The target is a bacterial SCP2 domain-containing protein.

Target sequence: MTYADMFSEVKGMLAGADVSDIQEHLAYQFNIIGEAEGIFYAEVKEGKLYIEPYEYFDRDVMFICTADTLFKLAKGKTDPVLAFTTGKLKVEGNIDKALKLGDLLARKRKG

Starting minibinder sequence: SFKNMSKEEQKEYLKEKVEKALKNEKGKEFFKAMIEQSDEEDLEALGEAFPSAIENFKFLLKYLDSKDDEELDEKLNKLKEIYIKLRKANQ

Predicted structure:
Amino acid sequence: MTYADMFSEVKGMLAGADVSDIQEHLAYQFNIIGEAEGIFYAEVKEGKLYIEPYEYFDRDVMFICTADTLFKLAKGKTDPVLAFTTGKLKVEGNIDKALKLGDLLARKRKG
Amino acid sequence: SFKNMSKEEQKEYLKEKVEKALKNEKGKEFFKAMIEQSDEEDLEALGEAFPSAIENFKFLLKYLDSKDDEELDEKLNKLKEIYIKLRKANQ
Repeated sequence: MTYADMFSEVKGMLAGADVSDIQEHLAYQFNIIGEAEGIFYAEVKEGKLYIEPYEYFDRDVMFICTADTLFKLAKGKTDPVLAFTTGKLKVEGNIDKALKLGDLLARKRKG
Repeated sequence: SFKNMSKEEQKEYLKEKVEKALKNEKGKEFFKAMIEQSDEEDLEALGEAFPSAIENFKFLLKYLDSKDDEELDEKLNKLKEIYIKLRKANQ
């Protein structure tokens, strides 16, 4: 799996999530290590979700994990607390905002 | 060995180790609930990294740095609700 394939798949899983009720600005950078390595960001701003294959310099949180861990998170097969606890997810930055990742991942896509 | 245990035996073994390793009762409850909801792959990860997993979870509890037990309980309950929603969203 290439980075482009990984990013396209994760964006397809997440981009339709309804975040219109989120007032807070959330800026998450994901640093994928190992296979399909690379970076992307997920941002909630003014009730809209942006997922782009770029670094976010003044991000709130940086998450570091493998692509496998990322897909498990996106599919609900694990959660950020369990992944952090087991060492599969490294978290740097604003931990309170990091803990909101699970809610973002749990949102249904707009049909 | 841990790998030879059934899924239910693995959960009970890890819960017992959590009970012995943590002092905060709400933290114990949260970690045990996390174990209960774990699949085989997560249980394997917890078993392989258990001393480190305990230290990571203690760091999380310390980082939540609540002014009292009520505030800590609120933060932990919110995380539990998110965890449950995330698992259900994959249904």

All structures and binding outcomes here are computed predictions, and none has been measured in an assay.

Once S38F is introduced, the predicted interaction between binder and target weakens sharply. The serine sits in a binder loop, just grazing the target's L82, and with phenylalanine the complex can no longer be modelled reliably. The loop may lack room for a ring. The starting design remains the template, the best design so far and the one on which each step builds.

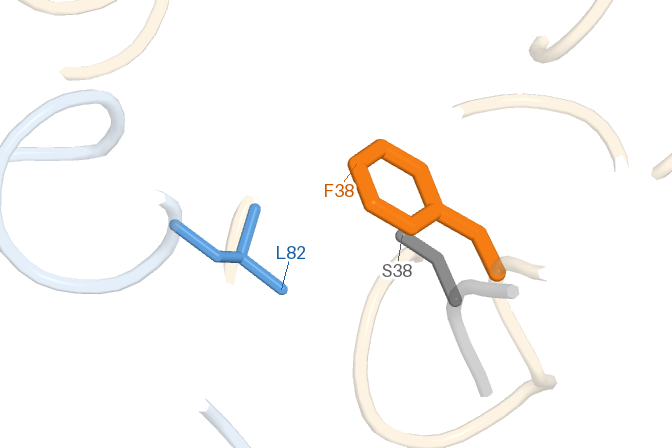
S38F is shown near the target's L82, with the variant laid onto the earlier design's pose, the old side chain gray, the new one orange and target residues blue. The close-ups each come from a single predicted structure, whose polar contacts are dashed; the text counts only contacts that most of the models share.

On this prediction, F30L and Y83M together would make binding stronger. In binder helix 2, leucine only brushes the target's V81, where phenylalanine rested against it. In helix 5, methionine keeps the tyrosine's contact with target D79. The binder's E41 and D42 gain salt bridges to target K88, while its L46 leaves target L82. Shedding the rings may let the binder settle differently, though neither substitution can be credited alone. Both enter the template.

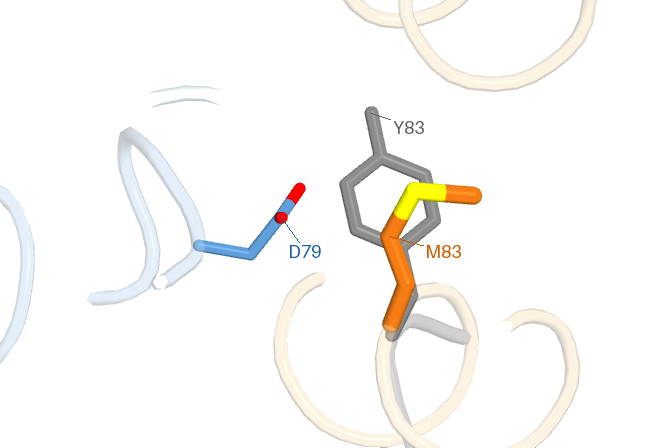
Y83M is shown with the target's D79.

The M34R variant, built from this template, is predicted to be a much weaker binder. The methionine, in helix 2, lies across the target's V81, L82 and T85, whereas arginine yields no dependable model of the complex. A charge is probably costly to bury against this largely nonpolar patch.

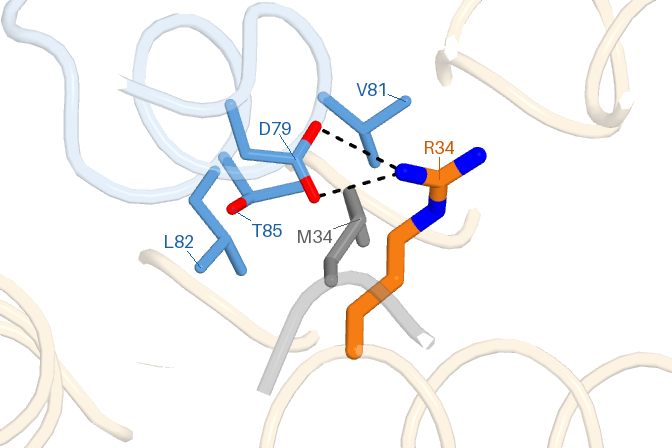
M34R is shown with the target's D79, V81, L82 and T85.

Judged against the template, D42E confers diminished predicted binding. The aspartate in helix 3 forms salt bridges with the target's K72 and K88 and touches its L82. Glutamate retains only the L82 contact, and the neighboring binder residue E41 also loses K88. The charge is unchanged, which suggests that the extra methylene misplaces the carboxylate.

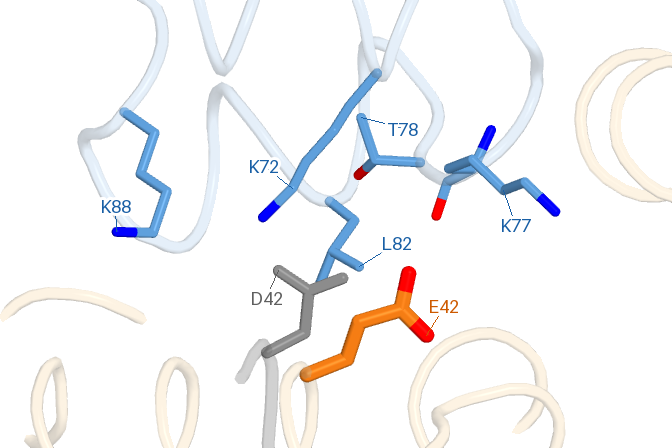
D42E is shown with the target's K72, L82 and K88.

With L79W in place, the modelled interaction weakens. The leucine in helix 5 meets the target's L99, and tryptophan extends that contact to D79, P80, V81 and G102. The contacts alone do not explain the decline, although bringing a bulky ring against an acidic side chain may carry a cost.

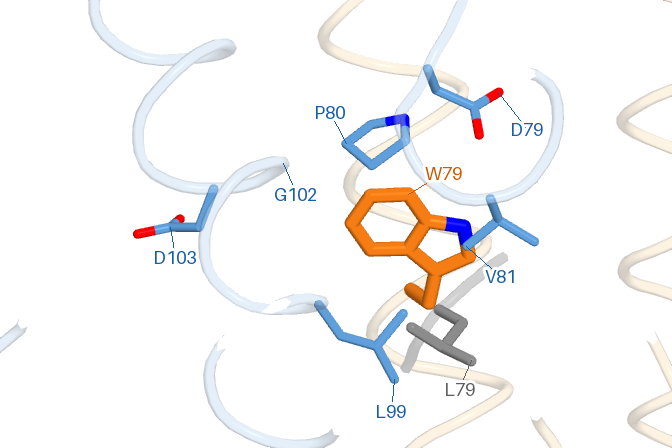
L79W is shown with the target's D79, P80, V81, L99 and G102.

According to the prediction, A33F would strengthen binding. Neither alanine nor phenylalanine at this helix 2 position touches the target consistently, so the interface offers no direct explanation. The ring might improve packing within the binder itself. A33F joins the template.

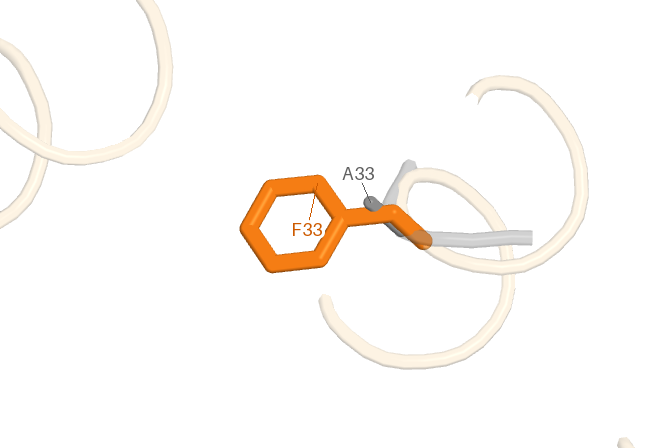
A33F is shown with no target residue close enough to be drawn.

Built from the updated template, the F59Y variant is predicted to bind about as well. The phenylalanine in helix 4 rests against the target's F84, and tyrosine makes only a glancing contact there. The added hydroxyl appears tolerated but unrewarded, and the template keeps phenylalanine.

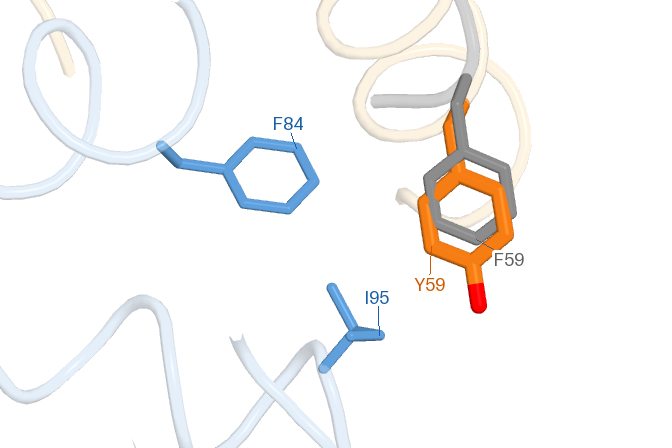
F59Y is shown with the target's F84 and I95.

Relative to the template, L60Y reduces computed binding. The leucine, also in helix 4, skims the target's V81, F84 and L99, while tyrosine presses more closely on F84 and L99. Closer contact brings no benefit here, perhaps because a rigid ring with a polar tip fits this hydrophobic surface poorly.

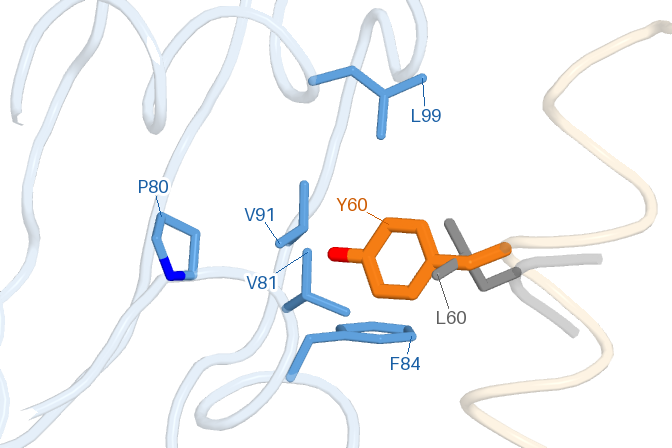
L60Y is shown with the target's V81, F84 and L99.

Once N90L is introduced, the predicted interaction strengthens greatly. Near the end of helix 5, asparagine touches the target's K75 and G76 and hydrogen-bonds to R109 and the backbone of L105. Leucine gives up those bonds but lies against K75, G76 and R109. Elsewhere, the binder's Y63 gains a hydrogen bond and its K67 a salt bridge, both to target D96, while its A89 leaves target A106.

Lysine and arginine have long aliphatic stems, which can make good partners for leucine. Leucine also favors helices and is cheaper to strip of water than an amide, and any of these effects may contribute. N90L is carried into the template.

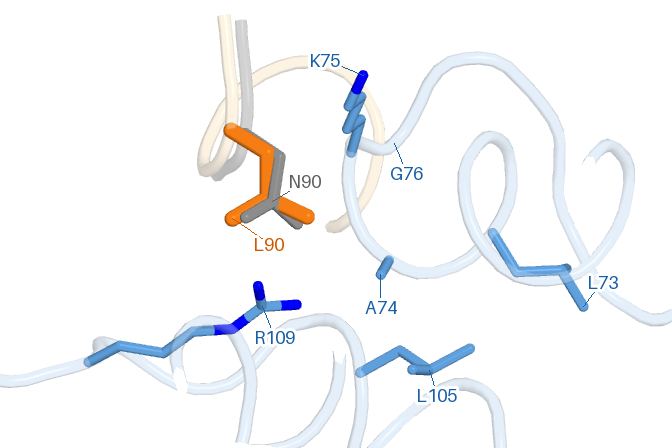
N90L is shown with the target's K75, G76, L105 and R109.

On this prediction, N56M would make binding weaker. The asparagine in helix 4 nestles against the target's F84 and T85 and hydrogen-bonds to the backbone of both. Methionine keeps only a nonpolar contact with F84. Unlike the amide at binder position 90, this one seems worth its burial, probably because it satisfies backbone groups that methionine leaves unpaired.

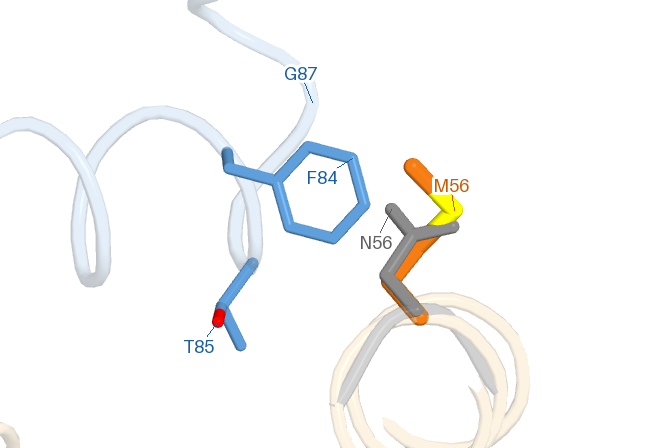
N56M is shown with the target's F84 and T85.

The A53L variant is expected to bind far more weakly than the template. The alanine in helix 4 sits against the target's T85, and leucine reaches T86 as well. However, the binder's A45 loses T86, and its D39 and D42 lose their salt bridges to target K72. The larger side chain appears to act as a wedge, shifting the binder despite new contacts along helix 5.

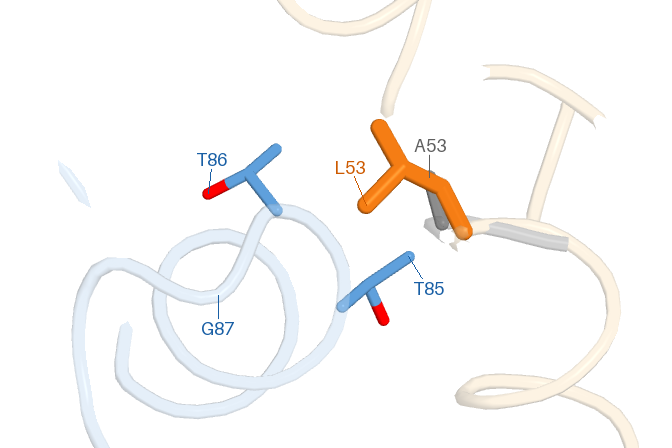
A53L is shown with the target's T85 and T86.

Judged against the template, S38H confers greatly diminished predicted binding. Histidine leans on the target's L82, which serine scarcely reaches, but the binder's D42 loses that same residue. Salt bridges from binder D39 to target K72 and from binder E41 to target K88 also disappear. Taken with S38F, this suggests that a ring crowds the loop, whether it is polar or not.

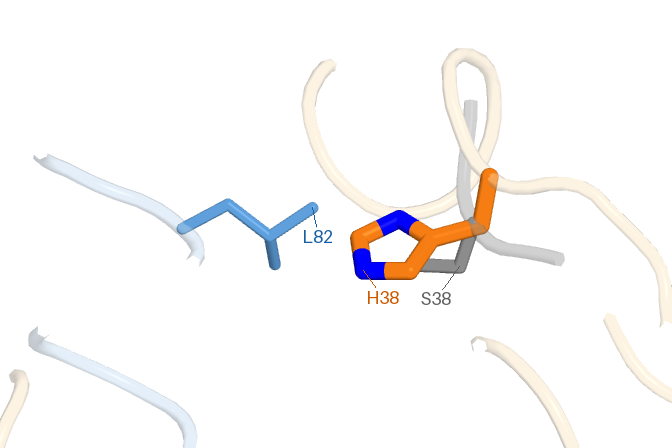
S38H is shown with the target's L82.

When F31Y and D39E are introduced together, the modelled interaction weakens. In helix 2, tyrosine keeps the contact with target T85 and adds a hydrogen bond to it. In the following loop, glutamate trades the aspartate's salt bridge with target K72 for a faint contact with K77. The binder's D42 also loses K72, and its N56 loses the hydrogen bond to the backbone of target F84. These losses may outweigh the new bond, but the effects of the two substitutions cannot be separated.

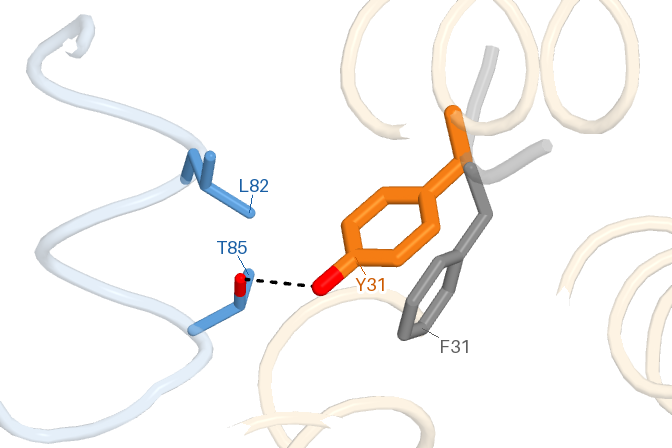
F31Y is shown with the target's L82 and T85.

By this prediction, M34F would make binding much weaker. Phenylalanine preserves the methionine's contacts with target V81 and L82 but not T85. The binder's D42 parts from target K72 and L82, and its A45 from target T86. Since arginine also fares badly, the site seems to need a side chain that is both nonpolar and flexible.

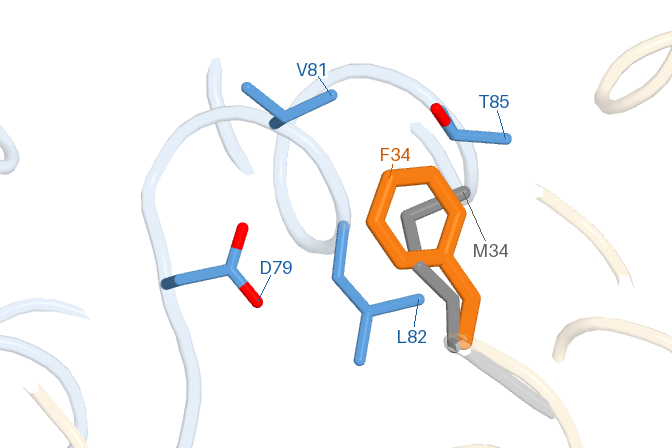
M34F is shown with the target's V81, L82 and T85.

The variant carrying L86I and R87Y, both in helix 5, is predicted to be neither clearly stronger nor weaker than the template. Isoleucine keeps the leucine's contacts with target D79, L105 and A106, exchanging G76 for G102. Tyrosine stays against target T78, replaces the arginine's salt bridge to D79 with a hydrogen bond, and loses the bond to the K77 backbone. Each substitution may be neutral, or they may offset one another. Neither is retained.

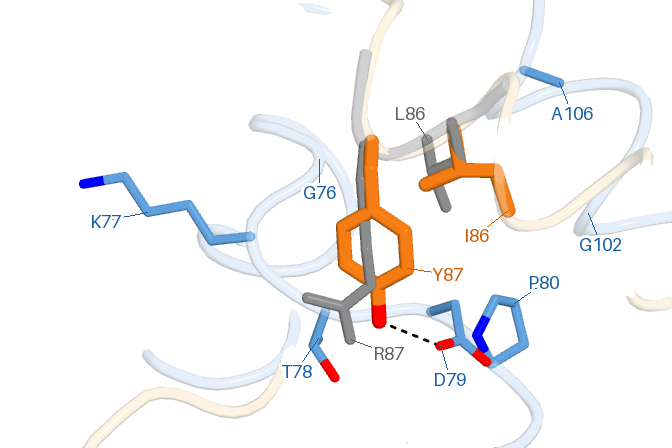
L86I and R87Y are shown with the target's G76, K77, T78, D79, G102 and A106.

Compared with the template, K67Y and L86F together lower predicted binding steeply. The lysine, in a binder loop, forms a salt bridge with target D96, whereas tyrosine finds no lasting partner. Phenylalanine keeps target D79 and L105 and reaches L73, P80 and G102, but leaves G76 and A106. The binder's D39 and D42 also lose target K72. The missing charge, the larger ring or both could be responsible.

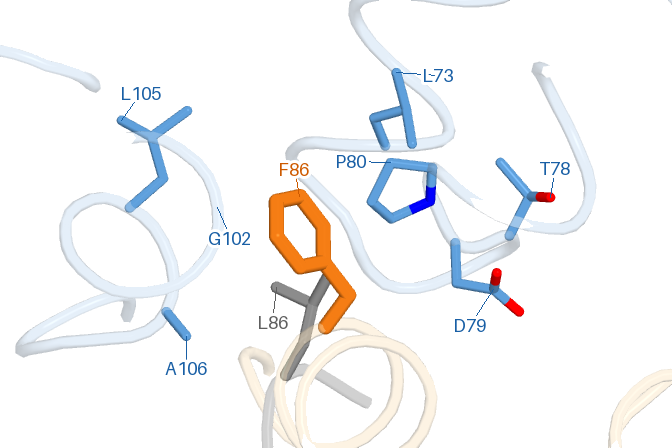
L86F is shown with the target's L73, D79, P80, G102, L105 and A106.

The best design overall carries F30L, A33F, Y83M and N90L. It is predicted to bind far better than the starting design, and its interface is modelled with confidence.

Final sequence: SFKNMSKEEQKEYLKEKVEKALKNEKGKELFKFMIEQSDEEDLEALGEAFPSAIENFKFLLKYLDSKDDEELDEKLNKLKEIMIKLRKALQ

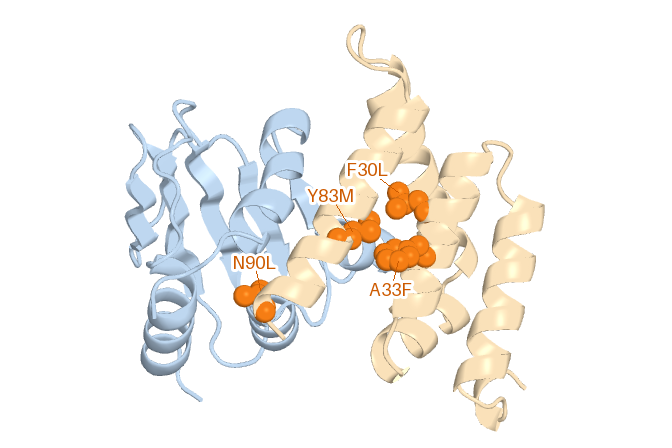
The whole final complex is shown with the target pale blue, the binder pale orange and the side chains that differ from the start as orange spheres.

The predictions favor a close, mostly nonpolar fit over the target's V81, L82, F84, T85 and T86. On the binder, this means flexible methionine at 34, small side chains at 38 and 53, and asparagine at 56 to hydrogen-bond with the target backbone. Along helix 5, they favor aliphatic side chains: leucine at 86 against target L105 and A106, and especially leucine at 90 against target K75, G76 and R109. Leucine at 30 with methionine at 83 is favored as a pair, and phenylalanine at 33 helps without steady target contact.

Around these positions, the favored design matches the target's charges. Binder D39, E41 and D42 face the target's K72 and K88, with the short aspartate preferred at 42. Binder K67 and Y63 engage target D96, and binder R87 engages target D79, although tyrosine there is tolerated alongside L86I.

The predictions disfavor charge or a ring at binder position 34, rings at 38, 60 and 79, leucine at 53 and methionine at 56. Added contact is a poor guide on this target, since bulkier side chains often touch more of it while the binder loses salt bridges elsewhere, particularly those to the target's K72.